Target, a coiled coil domain-containing protein from Nostocales: MKTKEEYQAEMEEQISKLHTKIDELKVQASLAKADAKDKYHEQIEVLNDKYAVAREKLQELKASSGNAWQDIRAGLESAWDELQTSFKRASTHFK

Starting binder, a nanobody (VHH): QVQLVESGGGLVQAGGSLRLSCAASGFTEPPYIMAWYRQAPGKQRELVAAIAKTGPTGYADFVKGRFTISRGNAKNTVYLQMNSLSVEDTAVYYCATLDETGYGDDASYWGQGTQVTVSS

Structure prediction before any mutation:
Amino acid sequence: MKTKEEYQAEMEEQISKLHTKIDELKVQASLAKADAKDKYHEQIEVLNDKYAVAREKLQELKASSGNAWQDIRAGLESAWDELQTSFKRASTHFK
Amino acid sequence: QVQLVESGGGLVQAGGSLRLSCAASGFTEPPYIMAWYRQAPGKQRELVAAIAKTGPTGYADFVKGRFTISRGNAKNTVYLQMNSLSVEDTAVYYCATLDETGYGDDASYWGQGTQVTVSS
């Protein structure tokens, strides 16, 4: 069974890696022609929103004490799954 | 208060190189995306290159590998290394910041611009 610190570190790394990939999409969006920019920014806004939820859940987990983090874990995993799914879908609209 | 200051422009022969610098000041935290734009006389301003605070970069198609955008260690300075310059690169080059959360994605702040003139 993983410790809170082990789980926290693994999840933080995964979310950080996806954040960098989202930033790649943001740079691509800034290069887009005017008629494509709104579509790319809609995809970016969805990703930013879901990233913010995952970060919030991770902060809740980091701030918990004792075994309370296990009660937060399911919500964090759900937010992470939604973020990954949204990223995969959004990335199909970019080059 | 918020200020972007470009430097490094000038006159250069075709095939030559220039390095542009942009120093950002007055920001509470490093700008999320910094970018170089350019505008030639009678043309629309166009994005040349952009770099995110976390590292990813992007370039307009016309760059064709000739330019490299980079960001200083403190992330409030951005550079544009321009190699293999041609007369078509003659323009005023502007440093700008882009907001990750902004709708419409116009640059939030602009520098005054630095002139790059490429002679044949």

The site is a helical surface stretching from target H19 to N48. In the starting binder, CDR2 residues A52, T54 and P56 gather around target D23, and Y32 of CDR1 hydrogen-bonds to target D23 and K26. Framework L47 rests on target S30 and L31, while D105 of CDR3 forms a salt bridge with target K37. Numbering is sequential along each chain and follows no antibody scheme.

All structures and binding effects here are predicted by computation, and none has been measured. Each mutant is made from the incumbent, the best binder so far, and compared with it.

## Mutant 1: G102→R

G102 in CDR3 has no steady contact with the target. What does a long, positively charged arginine do in its place?

Result: The substitution is predicted to be harmless but no help, and the starting design remains the incumbent. R102 only grazes target H41. Its neighbour Y103 gains contact with target K26 and I44, without evident benefit.

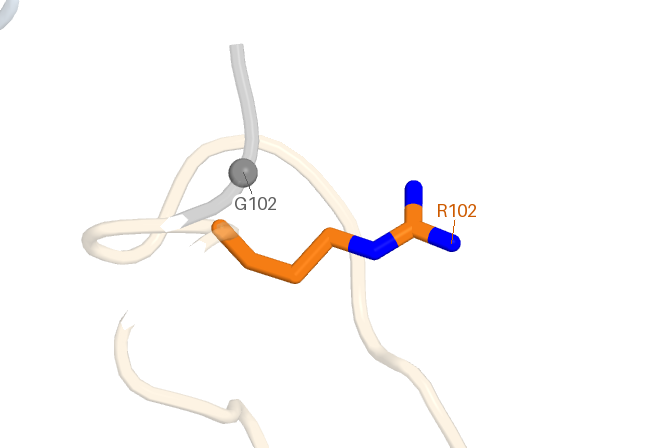
G102→R, with the old residue in gray and the new in orange; target residues, blue in close-ups, are too distant to be drawn here. Dashes in these pictures mark polar contacts in a single prediction; the description keeps to bonds found in a majority of the models.

## Mutant 2: T57→W

T57 in CDR2 brushes target V27. How does a much larger tryptophan fare there?

Result: Computed binding goes down, and T57 stays. The mutant has no reliable pose, so its contacts are unknown. The indole ring may be too large for this edge of the interface.

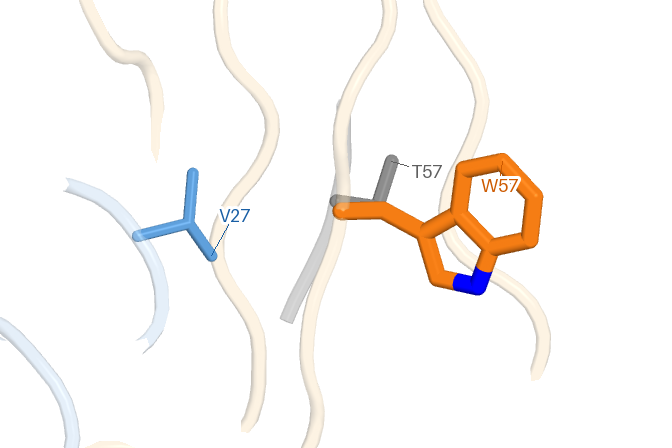
T57→W beside target V27.

## Mutant 3: T54→Y

T54 in CDR2 lies against target D23 and hydrogen-bonds to it. What happens with tyrosine, which also carries a hydroxyl?

Result: This is predicted to be harmful and is not kept. The binder cannot be placed with confidence. Tyrosine holds its hydroxyl much farther from the backbone, probably too far to reproduce threonine's bond.

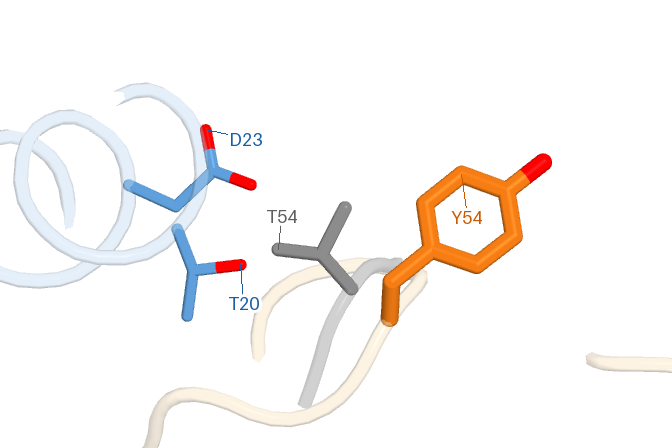
T54→Y with target T20 and D23.

## Mutant 4: E100→R

E100 in CDR3 lightly touches target K26 and N48. What follows from reversing its charge?

Result: The substitution is predicted to boost binding, and this mutant becomes the incumbent. R100 lies against target N48, binder T101 meets target E45, and binder T54 gains a backbone hydrogen bond to target D23. A positive charge may suit the acidic surroundings of target E45, though no salt bridge appears and the gain could come from a shift of the loop.

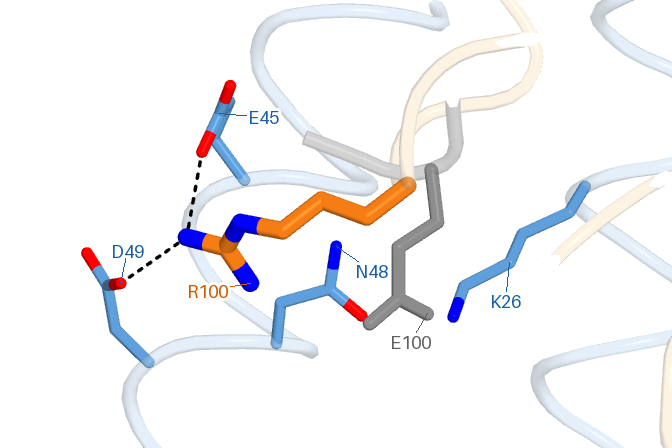
E100→R with target K26, E45, N48 and D49.

## Mutant 5: T54→I + D99→L

Binder T54 now contacts target H19, T20 and D23, with both side-chain and backbone hydrogen bonds to D23. D99 in CDR3 has no steady partner on the target. What if both become hydrophobic?

Result: The pair is predicted to be severely damaging and is dropped. No dependable pose emerges. Losing threonine's hydroxyl is a plausible cause, but the two substitutions cannot be judged separately.

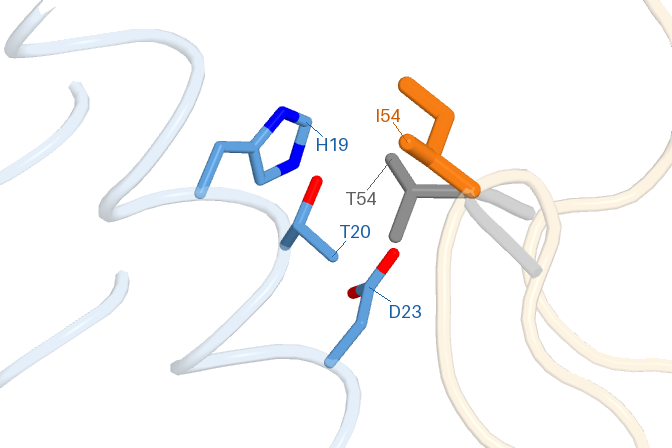
T54→I, laid onto the earlier design's pose, with target H19, T20 and D23.

## Mutant 6: A50→Y

A50 in CDR2 just reaches target V27 and S30. What is the effect of extending it to tyrosine?

Result: Computed binding goes down sharply, so A50 is retained. The complex has no convincing arrangement, perhaps because the ring cannot fit between the nanobody and the helix.

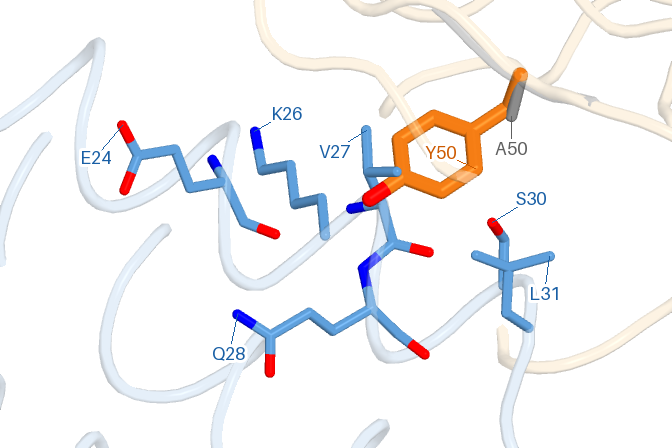
A50→Y, laid onto the earlier design's pose, among target residues including K26, V27, S30 and L31.

## Mutant 7: T54→N

Binder T54 sits against target H19 and T20 while hydrogen-bonding to target D23. How does asparagine, another fairly small hydrogen-bond donor, compare?

Result: It is predicted to diminish binding greatly, and the incumbent stands. No trustworthy pose is found. Polarity alone seems insufficient, and the site probably depends on threonine's shape and the placement of its hydroxyl.

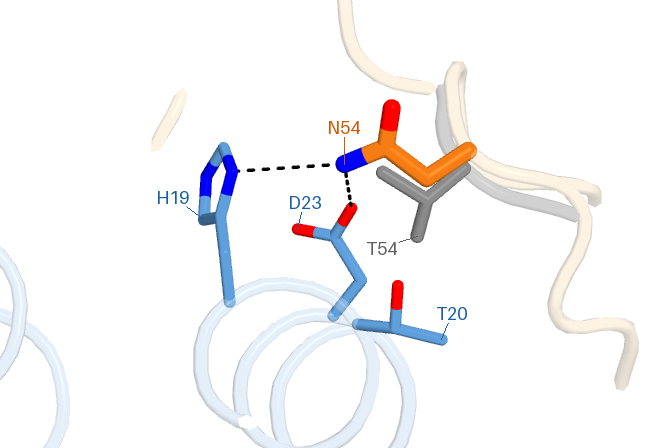
T54→N with target H19, T20 and D23.

## Mutant 8: Y32→E

In the incumbent, Y32 of CDR1 only skims target K26. What does an acidic glutamate do here?

Result: The substitution is predicted to be advantageous, and E32 joins R100 in the new incumbent. E32 forms a salt bridge with target K26. It also lies near the like-charged target D23, but the attraction to lysine apparently outweighs that repulsion.

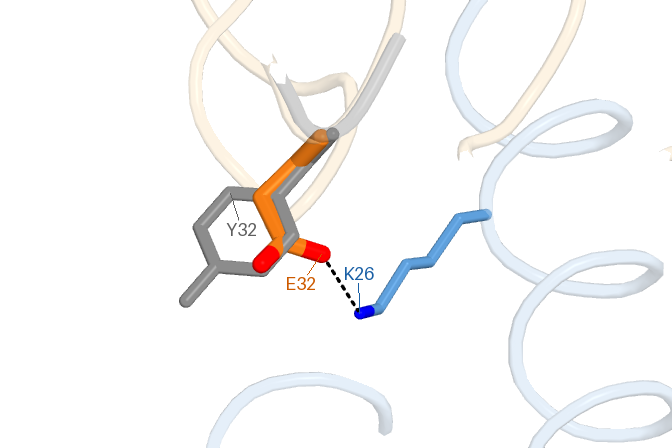
Y32→E beside target K26.

## Mutant 9: G102→R

With E32 and R100 in place, binder G102 lightly touches target K26, A29 and S30. How does arginine fare in this setting?

Result: Computed binding is about unchanged, and G102 stays. R102 again grazes target H41. Binder R100 loses its backbone hydrogen bond to target N48, while binder T101 and Y103 come away from target E45 and K37, respectively. The contacts do not explain why these losses cost so little.

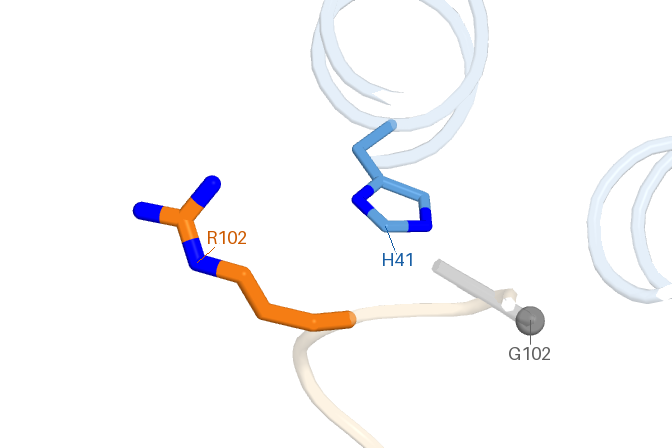
G102→R near target H41, with the old binder laid onto the new pose.

## Mutant 10: G102→A

What if the same glycine, faintly in contact with target K26, A29 and S30, gains just a methyl group?

Result: Alanine is predicted to be tolerated, without displacing the incumbent. A102 has no steady target contact, and binder Y103 loses its packing against target K37 and its hydrogen bond to target D38. Those interactions may contribute little.

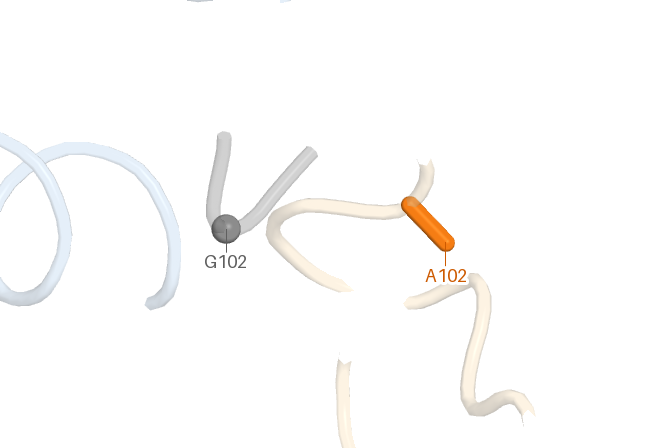
G102→A, with the old binder laid onto the new pose and no target residue near enough to draw.

## Mutant 11: R100→E + Y103→N

In CDR3, R100 has a backbone hydrogen bond to target N48, while Y103 lies along target K37, D38 and H41 and hydrogen-bonds to D38. What comes of restoring the glutamate and shrinking the tyrosine to asparagine?

Result: Together they are predicted to be neutral, and neither is adopted. E100 makes backbone hydrogen bonds to target K26 and N48, and N103 keeps contact with target H41. Backbone bonding can survive a change of side chain, which may help the loop accommodate the pair.

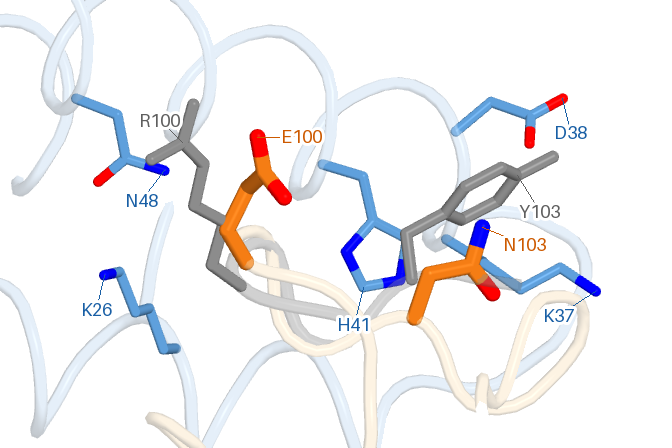
R100→E + Y103→N with target K26, K37, D38, H41 and N48.

## Mutant 12: T54→D + R100→E

Binder T54 hydrogen-bonds to target D23, and binder R100 has its backbone bond to target N48. What happens when both become acidic?

Result: Computed binding goes down steeply, and the pair is discarded. No pose is reliable. D54 would put a negative charge beside target D23 in place of a hydrogen-bond donor. That makes it the likelier cause, since R100→E is tolerated in mutant 11, though this mutant isolates neither.

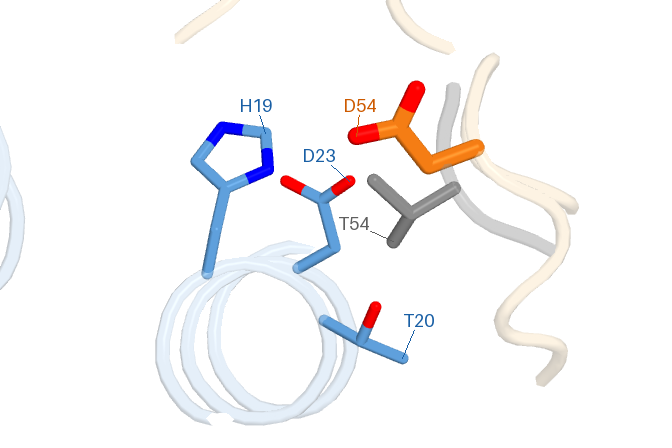
T54→D with target H19, T20 and D23.

## Mutant 13: A52→F

The methyl group of A52 in CDR2 rests on target D23. How does phenylalanine do in that spot?

Result: It is predicted to be very harmful, and A52 remains. The model settles on no clear pose. A large nonpolar ring would probably crowd target D23 while offering its charge no partner.

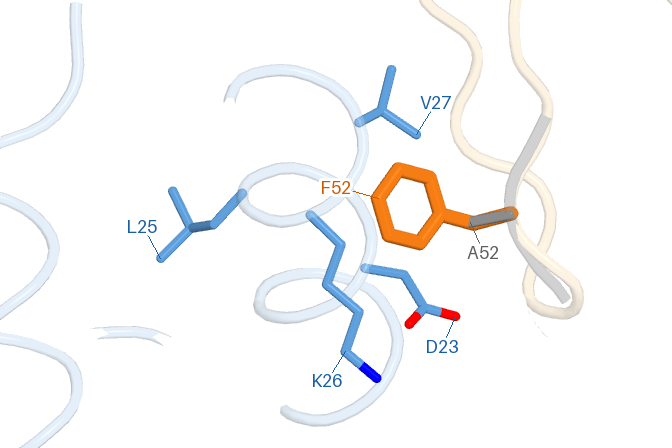
A52→F, laid onto the earlier design's pose, with target D23, L25, K26 and V27.

## Mutant 14: P56→Y

P56 in CDR2 nestles against target T20, D23 and E24. What does exchanging its compact ring for tyrosine do?

Result: The exchange is predicted to diminish binding markedly and is not carried forward. Y56 lies against target E24 and V27, while binder T54 loses its contact with target H19 and its hydrogen bonds to target D23. Proline likely holds the loop in the shape that presents T54 to the helix.

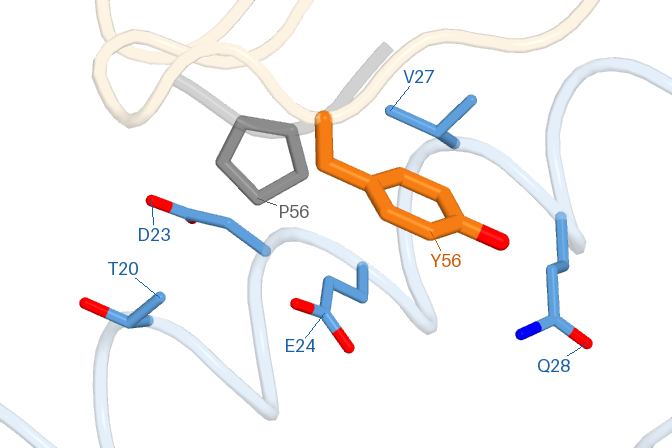
P56→Y with target T20, D23, E24, V27 and Q28.

## Mutant 15: R100→V + Y103→P

Binder R100 has a backbone bond to target N48, and binder Y103 covers target K37, D38 and H41. What if both give way to smaller, nonpolar residues?

Result: Computed binding goes up, and both substitutions enter the incumbent. V100 fits against target K26, S30 and I44, whereas P103 scarcely reaches target D38. Binder G102 gains a backbone hydrogen bond to target H41, and binder D106 meets target K37 in a salt bridge. Valine may supply hydrophobic packing while proline reshapes the loop, but the credit belongs to the pair.

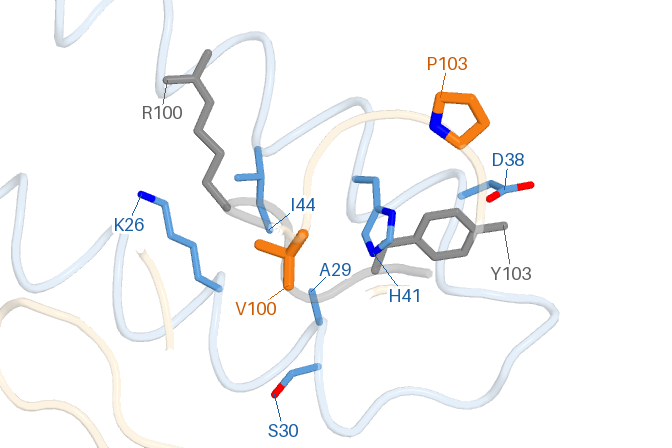
R100→V + Y103→P with target K26, A29, S30, D38, H41 and I44, the old binder laid onto the new pose.

## Mutant 16: T54→V + V100→L

Binder T54 still hydrogen-bonds to target D23, and binder V100 contacts target K26, S30 and I44. What follows from swapping threonine's hydroxyl for a methyl and lengthening V100 to leucine?

Result: The combination is predicted to be highly damaging, and the incumbent holds. No credible pose is obtained. Valine has nearly threonine's shape, so the missing hydroxyl is a likely cause, although this mutant alone cannot clear L100.

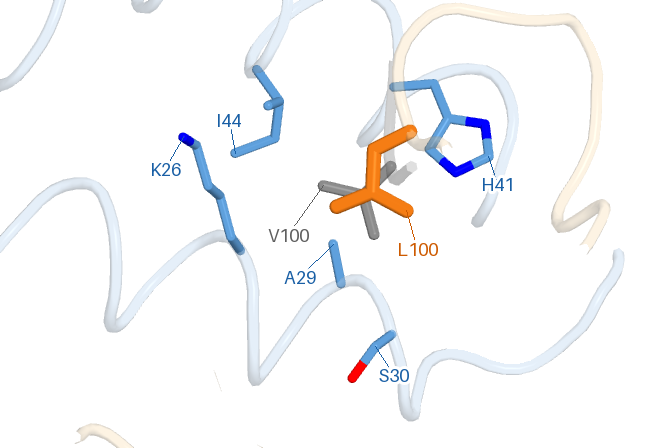
V100→L with target K26, A29, S30, H41 and I44.

## Mutant 17: A52→H

Binder A52 sits against target D23. How does histidine, whose ring can form hydrogen bonds, fare there?

Result: Histidine is predicted to be harmful and is not kept. H52 hydrogen-bonds to target D23 and presses against it and target K26. However, binder T54 loses contact with target H19 and T20, along with its backbone bond to D23. As with phenylalanine, bulk is the likely problem, and the new bond does not appear to make up for it.

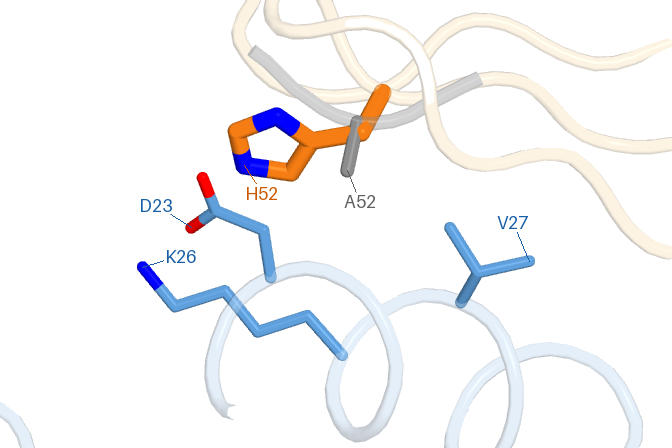
A52→H with target D23, K26 and V27.

## Mutant 18: D99→N + V100→L

In CDR3, D99 grazes target H41, and V100 lies against target K26, S30 and I44. What if the first loses its charge and the second grows by a carbon?

Result: The pair is predicted to be harmless, with no clear gain, so the incumbent is unchanged. N99 and L100 keep the contacts of the residues they replace. Leucine's apparent fit points to T54→V as the likelier source of the loss in mutant 16.

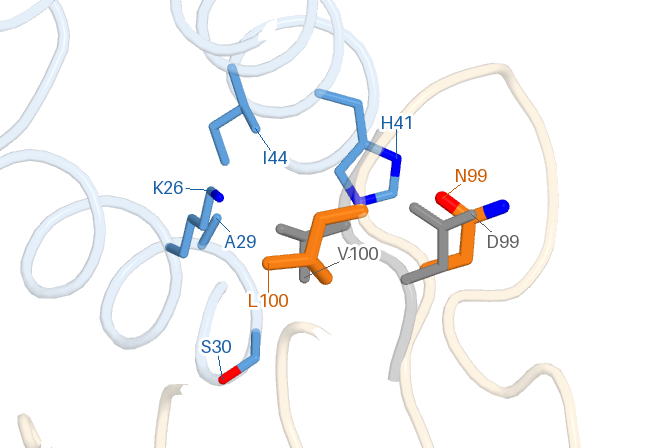
D99→N + V100→L with target K26, A29, S30, H41 and I44.

## Mutant 19: P56→L

Binder P56 touches target T20, D23 and E24. What does leucine, also aliphatic but more flexible, do in its place?

Result: Computed binding goes down by a wide margin, and P56 stays. The pose is too uncertain to show contacts. As with tyrosine, the loop probably misses proline's compact shape or its restraint on the backbone.

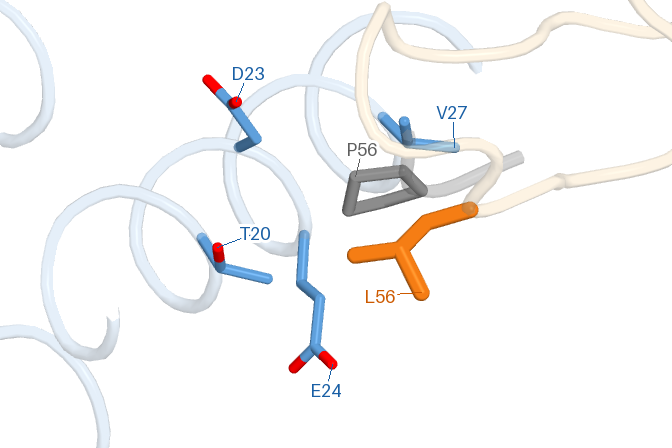
P56→L with target T20, D23, E24 and V27.

## What does this target want from a binder?

The best design overall is mutant 15: QVQLVESGGGLVQAGGSLRLSCAASGFTEPPEIMAWYRQAPGKQRELVAAIAKTGPTGYADFVKGRFTISRGNAKNTVYLQMNSLSVEDTAVYYCATLDVTGPGDDASYWGQGTQVTVSS

Relative to the start it carries Y32→E + E100→V + Y103→P. It is predicted to bind far better, and its interface is modelled with moderate confidence.

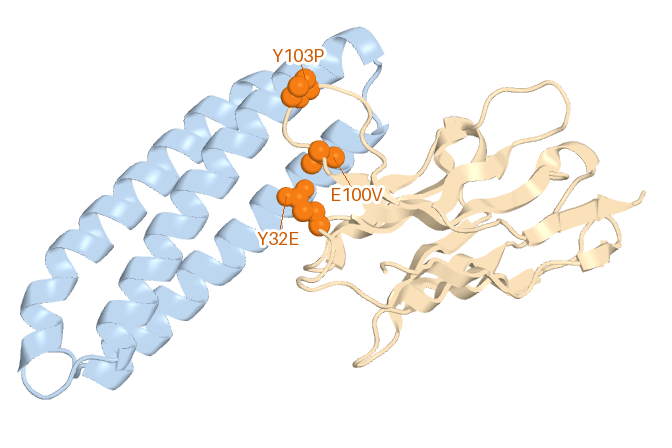
The whole final complex, with the target in pale blue, the binder in pale orange and the side chains that differ from the start as orange spheres.

Above all, the predictions favor a compact CDR2 fitted around target D23. Binder position 54 calls for threonine, which lies against target H19 and T20 and hydrogen-bonds to D23. Every mutant that replaces it fares worse, although only tyrosine and asparagine are tested alone. Alanine at 52 and proline at 56 appear to keep it in position.

Around target K26, the predictions favor glutamate at binder position 32 for a salt bridge, with binder I33 packing alongside. Nearby, framework L47 covers target S30 and L31. Neither I33 nor L47 is varied, so their preferences are untested.

CDR3 is more permissive. The favored loop combines P103 with an aliphatic residue at 100 against target K26, S30 and I44, where valine and apparently leucine both serve. In that loop, T101 contacts target I44 and E45, G102 has a backbone hydrogen bond to target H41, and acidic D106 pairs with target K37 and hydrogen-bonds to target H41. Enlarging binder G102 brings no predicted gain in the loops where it is tried.

The predictions argue against replacing binder T54 or P56, and against bulky rings at binder positions 50, 52 and 57. A new contact in CDR2 is unlikely to pay if it disturbs the hold of T54 on target D23.